A phenylalanine on a short hydrophobic stretch of helix, flanked by helices bearing lysine and arginine, marked the binding site on the target, an HRDC domain protein from Bacteroidota. The starting design was a 94-residue helical minibinder. All structures and effects described here were computed at the binding interface, and none was measured.

Target sequence: MDMRIFTLPFDAVSEGFPDEIVTEFCLNKKVHSLQAQFFLHEGRPFWSVAVQYEVLVHGEEKVRDLDEAQQQLYTRLREWRKKQAEKEGVPVFILATNQHLTNMVRLKAQSLETLKQIKGFGPKKTQKYGKQIIAIIKAFYEEKPAEAPPEPTDKKDTPF

Starting binder sequence: SSEEELKEAYKELVEVLKEDPSPEEIEEALKKVKPKNVEELLQVILFADPGPDEEDLSDEKQMRRDLRWLIKFFGVDVSVDELMEALKEALKAQ

Structure prediction before any mutation:
């Protein structure tokens, strides 16, 4: 988790603040928070903008950090997302990103309150999808005994 | 200019995404982003998700469906095959 602070002075020529440096900086980053504070220094207006972010990197943010059971749960959540997205006629990332699903697994989210703690997956998405997600997660942990089936699972026999 | 309009739309999208948006709110924010070519469309894709993982890339039917949706939604003159190859190249460069 990194942080960058910009200090944006008012520019009388453009009659605005040079905020393009912030938006260009954010284009290739995952922004976790953005806080802005207006202030005057010697009568001149400024915006101080603090961005907490992660650089988007291959492989380092993938599901490989999940253990075998966690990866099985992640796969079930991916299948739910896929089916729900087909019903709604939208891409899967509009419902939930891969990071949202990973965080649900890591937090062992078995309550609506825990789901609301996931950044970008708060009360609105929890209201719409939370009961379905919780049902899947609870069912997974109730099957706990056992065999870890070696299932990258052949899905050809599912209907559709 | 169109570059300035794209930058403003990205700023709005960033603000929407951090506020727990509904799917409908995400679509409205996306409508304000007007990518004109494959490179700008890739920026939208990569910003909306930290990038496809290995399971996404192996599920080409799902990926092609999502990419077709994006092409149709934005009206960009690119085929699904072109966008898929451009996405794979962009992920390698990272």
């Amino acid at each position: 988790m990194d942080m960058r602070i910009f200090t944006l002075p008012f520019d009388a020529v453009s009659e605005g603040f040079p905020d393009e440096i912030v938006t260009e900086f954010c284009l290739n980053k995952k922004v976790h928070s953005l806080q802005a504070q207006f202030f005057l220094h010697e009568g001149r207006p400024f915006w101080s903008v603090a961005v907490q972010y992660e650089v988007l990197v291959h492989g380092e943010e993938k599901v490989r950090d999940l253990d075998e059971a966690q990866q099985q749960l992640y796969t079930r959540l991916r299948e739910w997302r896929k089916k729900q997205a087909e019903k709604e006629g939208v891409p899967v990332f509009i419902l939930a990103t891969n990071q949202h699903l990973t965080n649900m697994v890591r937090l062992k989210a078995q309550s609506l309150e825990t789901l609301k703690q996931i950044k970008g997956f708060g009360p609105k998405k929890t209201q719409k999808y939370g009961k379905q997600i919780i049902a899947i997660i609870k069912a997974f942990y109730e099957e706990k005994p056992a065999e870890a089936p070696p299932e990258p699972t052949d899905k050809k026999d599912t209907p559709f | 200019s169109s570059e300035e309009e794209l930058k403003e739309a990205y700023k709005e999208l960033v603000e929407v995404l951090k506020e727990d948006p509904s799917p409908e709110e995400i679509e409205e924010a996306l409508k304000k982003v007007k990518p004109k070519n494959v490179e700008e469309l890739l920026q939208v894709i990569l910003f909306a998700d930290p990038g496809p993982d290995e399971e996404d890339l192996s599920d080409e039917k799902q990926m092609r469906r999502d990419l077709r949706w994006l092409i149709k939604f934005f009206g960009v003159d690119v085929s699904v095959d072109e966008l898929m190859e451009a996405l794979k190249e962009a992920l390698k460069a990272q």

Every change was made in the binder, and each variant was built on and compared with the incumbent, the best design up to that point.

## Variant 1

In Asp20Glu + Leu70Phe, the original loop aspartate had hydrogen-bonded to the backbone of target Gly122 and Lys124, and the helix 5 leucine had rested on target Phe93. The predicted effect was favorable, and the pair was carried forward.

In a shifted pose, Glu20 bonded to the backbone of target Gly120 and lay against Gly120 and Gly122, while Phe70 covered target Pro91 as well as Phe93. Longer reach and a broader hydrophobic face may each have helped.

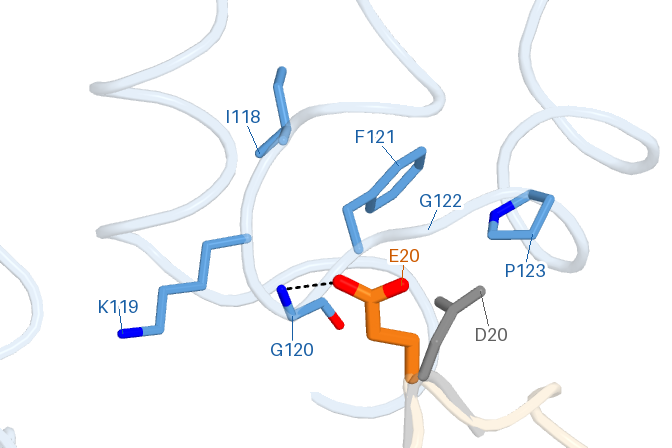
Asp20Glu near target Gly120 and Gly122, with the old side chain in gray, the new one in orange and target residues in blue. The close-ups each come from a single predicted structure, whose polar contacts are dashed; the text follows the consensus of the predictions, so the two can differ.

## Variant 2

Glu25Asp + Glu55Lys altered two salt-bridging residues, one in helix 2 lying against target Lys124 and one in helix 4 against target Arg78. In summary, the pair was a predicted setback.

Asp25 kept its salt bridge but lost the packing. Lys55 left Arg78 and hydrogen-bonded to target Gln71. A positive charge probably suited the arginine's surroundings poorly.

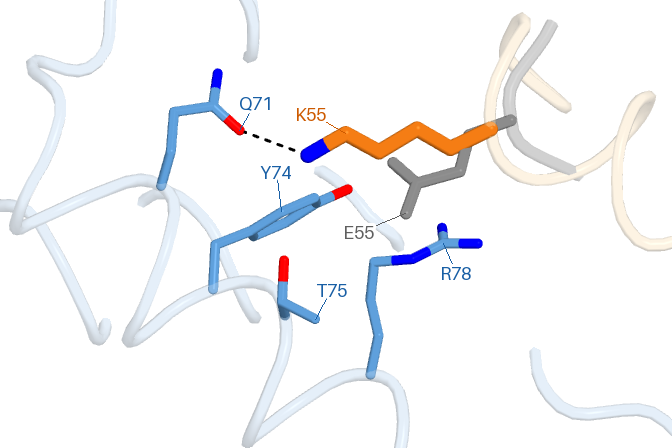
Glu55Lys with target Gln71, Tyr74 and Arg78.

## Variant 3

Glu39Met + Glu55Thr replaced a helix 3 residue with no stable target contact and the partner of target Arg78. The pair was predicted to be strongly detrimental to binding.

Met39 made no lasting contact either, and Thr55 only grazed target Val63 and Arg78. Loss of the salt bridge was a plausible cause, since threonine is short and uncharged.

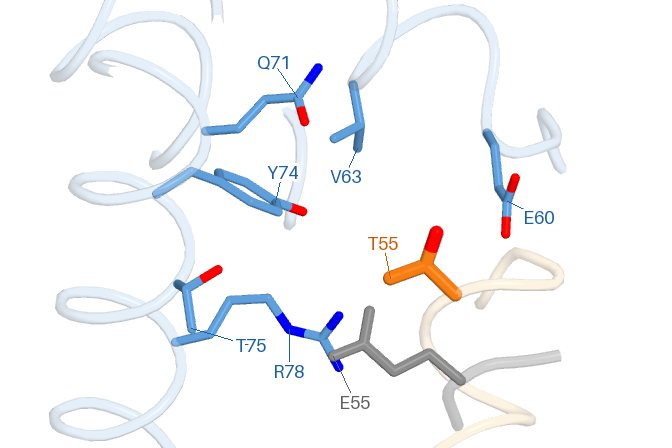
Glu55Thr with target Val63, Tyr74 and Arg78.

## Variant 4

Glu27Phe + Gln94Asn changed a helix 2 residue that brushed target Val90 and Ile94, and the binder's C-terminal residue, which had no regular contact. Modelled binding worsened.

Phe27 settled on target Phe93 and Ile94, and Asn94 remained unengaged, but the binder adopted a different pose. The new hydrophobic contact may have come at the expense of the original arrangement.

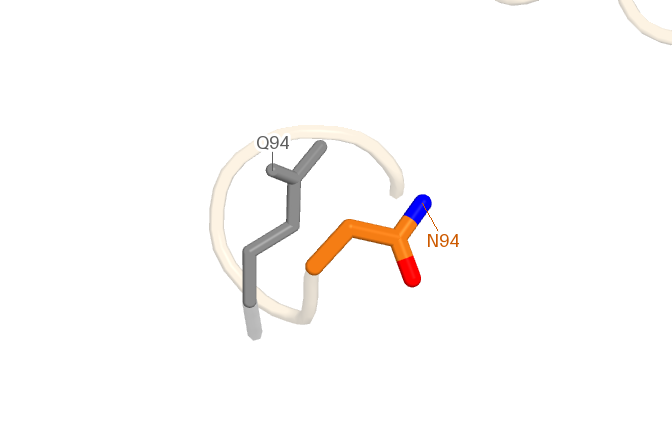
Gln94Asn, with no target residue near enough to be drawn.

## Variant 5

Ser22Ala + Asp49Gln involved two loop residues, which had lain against target Lys124 and Phe93, respectively. This variant was predicted to bind better and became the incumbent.

Ala22 kept the Lys124 contact, whereas Gln49 only skimmed target Phe93 and Ile94. The pose shifted, bringing binder Pro52 and Asp56 onto Phe93. Removing a charge beside this hydrophobic patch may have helped, although neither change was tested alone.

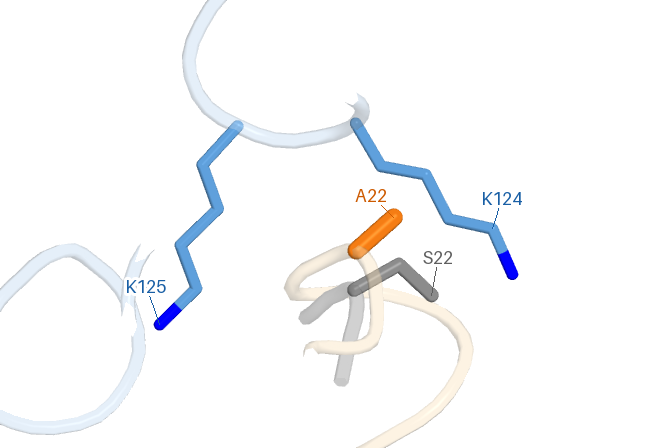
Ser22Ala with target Lys124 and Lys125.

## Variant 6

Glu25Asp + Glu27Ala shortened the partner of target Lys124 and the glutamate at the edge of target Val90 and Ile94. Binding was, as a tentative prediction, greatly reduced.

Asp25 again retained the salt bridge without the packing, and Ala27 lost touch with the target. Both variants containing Asp25 fared worse, suggesting that glutamate's extra methylene mattered as well as its charge.

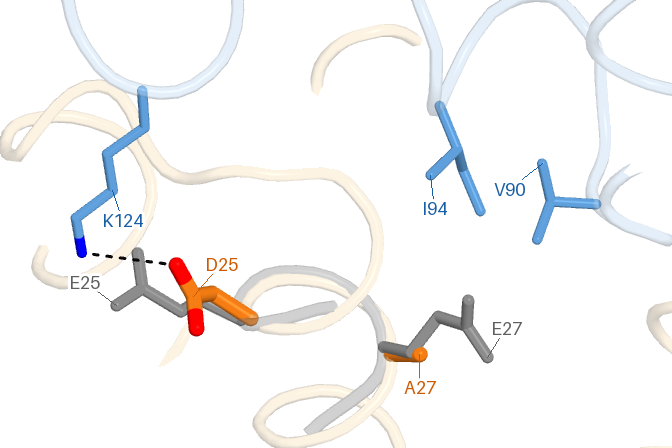
Glu25Asp + Glu27Ala with target Val90, Ile94 and Lys124.

## Variant 7

In Phe47Lys + Pro52Leu, the helix 3 phenylalanine had contacted target Leu27 and Asn28, and the loop proline target Phe93. The computed effect was about neutral, and the incumbent stayed.

Lys47 had no persistent contact, and Leu52 came only marginally near target Asn98. As the pose shifted, binder Ile26 reached target Phe93 and binder Pro23 reached target Ile94, perhaps offsetting the losses.

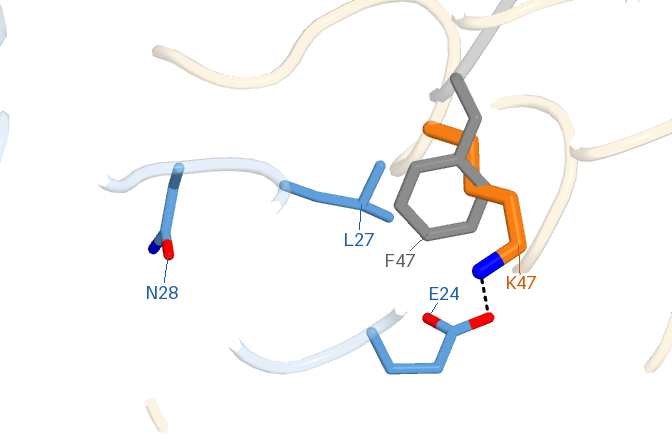
Phe47Lys with target Glu24, Leu27 and Asn28.

## Variant 8

Glu55Leu + Trp69Ser replaced two well-connected residues. Glu55 had engaged target Tyr74 and Arg78, while Trp69 in helix 5 had hydrogen-bonded to the backbone of target Gly89 and covered Val90, Pro91 and Ile94. The result was a large predicted setback.

Leu55 disengaged, and Ser69 scarcely reached Val90 and Pro91. Leucine cannot form a salt bridge and serine lacks the indole's broad surface, so either loss could have been responsible.

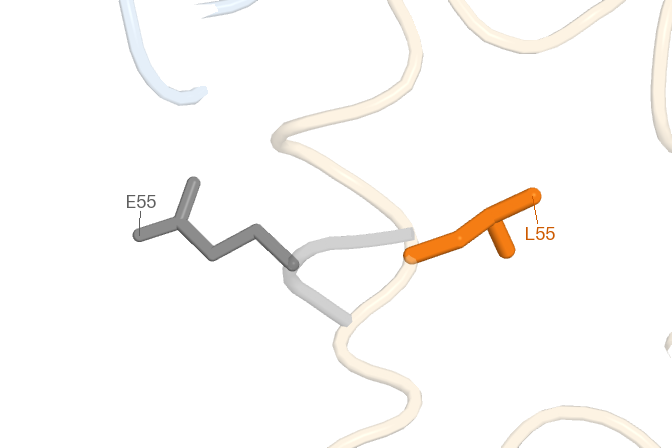
Glu55Leu, with no target residue within drawing range.

## Variant 9

Leu17Ala + Gln43Tyr changed residues in helices 1 and 3, neither in sustained contact with the target. The pair was predicted to benefit binding and was retained.

Neither new side chain engaged the target. Elsewhere, binder Asp66 and Phe70 gained packing on target Phe93, and binder Asp53 on target Asn98, while binder Asp56 lost its salt bridge to target Arg78. The effect was presumably indirect, as the changed residues' contacts did not explain it.

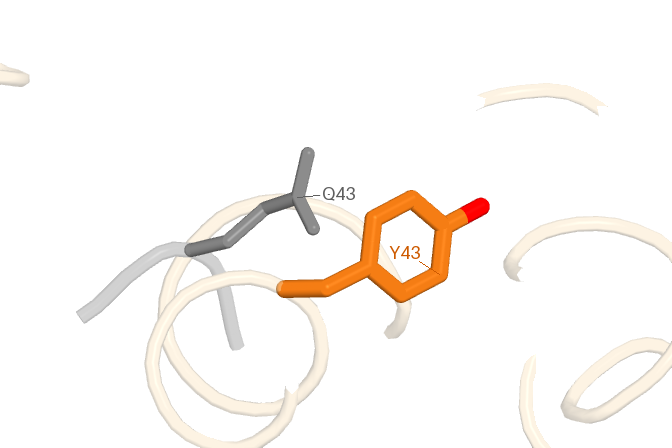
Gln43Tyr, with no target residue close enough to appear.

## Variant 10

Glu24Met + Glu25Gly removed neighboring helix 2 carboxylates that had paired with target Lys128 and Lys124, respectively. Modelled binding worsened sharply.

Neither replacement held a contact, and in the shifted pose binder Glu20 lost its bond to target Gly120. The lysine-rich target helix probably needed acidic partners, and glycine may also have destabilized helix 2.

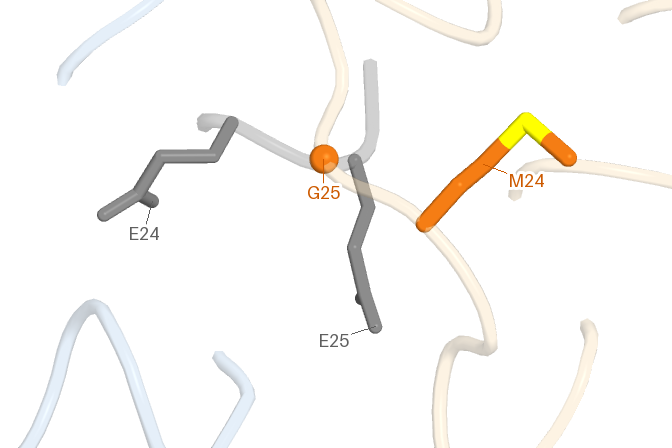
Glu24Met + Glu25Gly, with no target residue near enough to be shown.

## Variant 11

In Gln49Met + Asp66Phe, the glutamine had lightly touched target Phe93 and Ile94. The helix 5 aspartate had sat against target Pro91 and Phe93 and hydrogen-bonded to the backbone of Val92. This variant was predicted to bind far worse.

It could not be placed on the target with confidence, so no contacts were assigned. Phenylalanine cannot accept the backbone hydrogen bond, which offered one possible explanation.

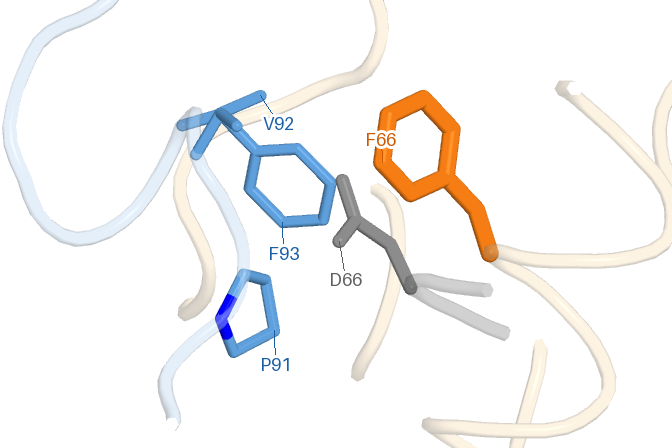
Asp66Phe, overlaid on the incumbent's pose, with target Pro91, Val92 and Phe93.

## Variant 12

Glu20Gln + Pro52Ile altered the loop residues that had bonded to target Gly120 and rested on target Phe93. Predicted binding was, tentatively, much reduced.

Gln20 made only glancing contact with target Lys119 and Gly120, Ile52 disengaged, and binder Glu24 lost its salt bridge to target Lys128. Because Pro52 had been replaced without net cost in variant 7, the lost carboxylate at position 20 seemed the likelier cause.

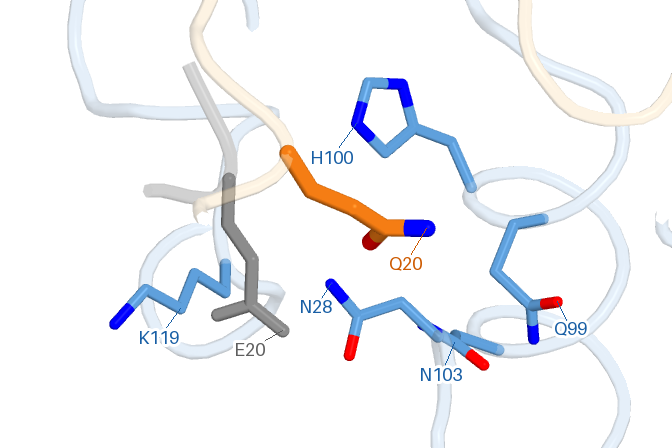
Glu20Gln with target Asn28, Gln99, His100, Asn103 and Lys119.

## Variant 13

Gly51Trp + Gln62Glu replaced a loop glycine at the margin of target Phe93 and Thr97, and a helix 5 glutamine lying on target Lys82 and Val92. The computed effect was highly unfavorable.

Trp51 found no stable partner. Glu62 kept the Lys82 contact but left Val92 and sat close to target Glu86. Repulsion between these carboxylates may have contributed, as may added bulk in the loop.

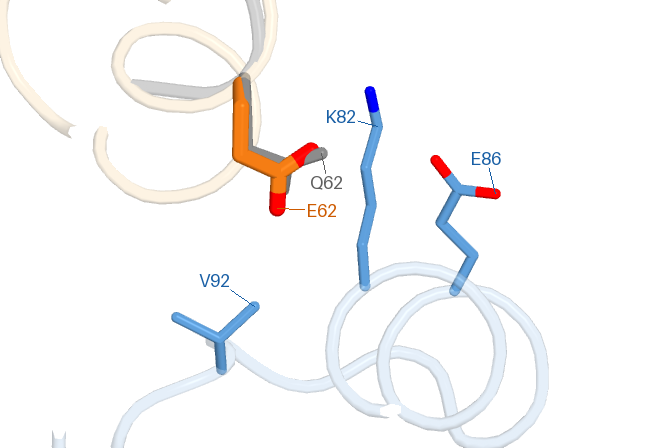
Gln62Glu with target Lys82, Glu86 and Val92.

## Variant 14

Glu20Arg + Asp66Val changed the residues hydrogen-bonded to the target backbone at Gly120 and Val92. Overall, the pair was a major predicted setback.

The binder took a different pose, with Arg20 unengaged and Val66 touching only target Pro91. Neither side chain can accept a hydrogen bond from a backbone amide, which probably removed two anchors at once.

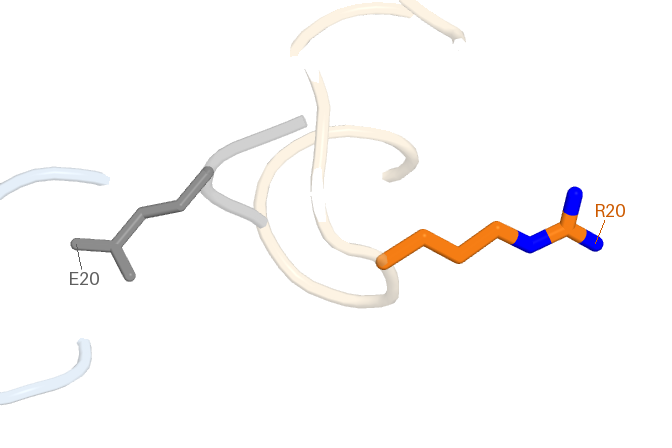
Glu20Arg, with no target residue close enough to be drawn.

## Variant 15

In Gln62Met + Phe70Met, the original residues had contacted target Lys82 and Val92, and target Pro91 and Phe93, respectively. The pair was expected to be severely detrimental to binding.

Met62 preserved both contacts, but Met70 retained only Phe93, from which binder Asp66 withdrew. An aromatic ring may have filled this spot better, although these modest contact losses did not fully explain the decline.

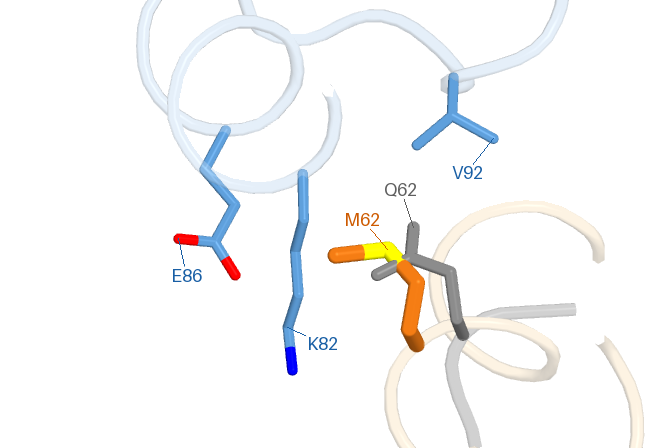
Gln62Met with target Lys82, Glu86 and Val92.

## Variant 16

Glu25Trp + Asp53Tyr replaced the salt-bridge partner of target Lys124 and a loop residue hydrogen-bonded to target Asn98. Predicted binding worsened greatly.

No reliable pose emerged. Exchanging two carboxylates for bulky aromatic groups probably disrupted polar pairings at both sites.

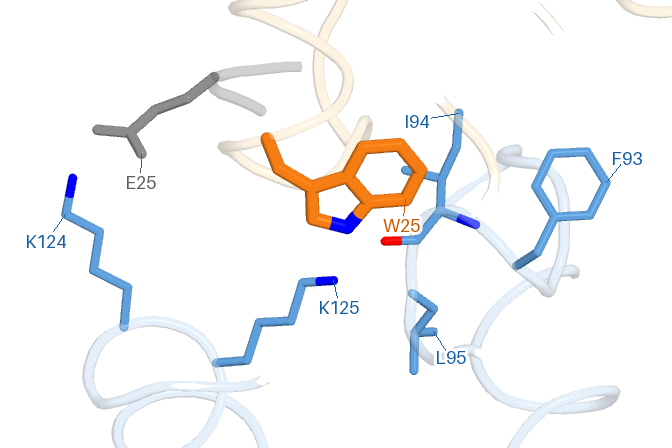
Glu25Trp, overlaid on the incumbent's pose, with target Phe93, Ile94, Lys124 and Lys125.

## Final design

Variant 9 was the best overall, carrying Leu17Ala + Asp20Glu + Ser22Ala + Gln43Tyr + Asp49Gln + Leu70Phe. It was predicted to bind far better than the starting design, with a confidently modelled interface.

Final binder sequence: SSEEELKEAYKELVEVAKEEPAPEEIEEALKKVKPKNVEELLYVILFAQPGPDEEDLSDEKQMRRDLRWFIKFFGVDVSVDELMEALKEALKAQ

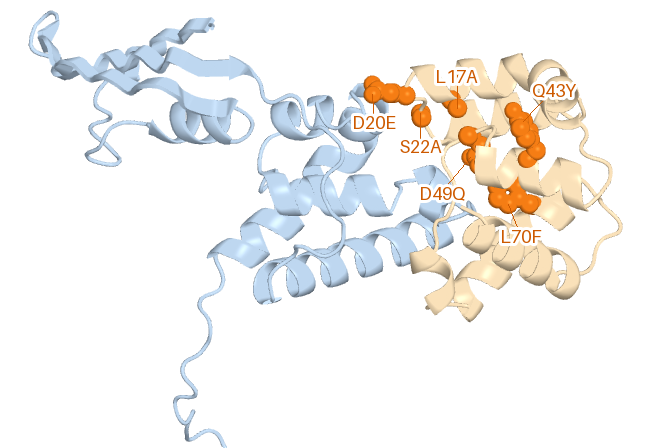
The final complex, with the target in pale blue, the binder in pale orange and side chains that differ from the start as orange spheres.

The predictions favored a hydrophobic center, with binder Trp69 and Phe70, supported by Ile26 and Pro52, covering target Val90, Pro91, Phe93 and Ile94. Around it they favored binder carboxylates. Glu20 and Asp66 bonded to the target backbone, and Asp53 and Asp56 to target Asn98, while Glu24, Glu25, Glu55 and Asp59 paired with target Lys128, Lys124, Arg78 and Lys82, respectively. Neutral, polar Gln62 suited the position beside target Glu86.

Although changes came in pairs and individual effects remained inferences, the predictions argued against shortening Glu25, removing the acids at binder positions 20, 24, 25, 53, 55 or 66, giving up the aromatic rings at 69 and 70, or placing a negative charge at 62.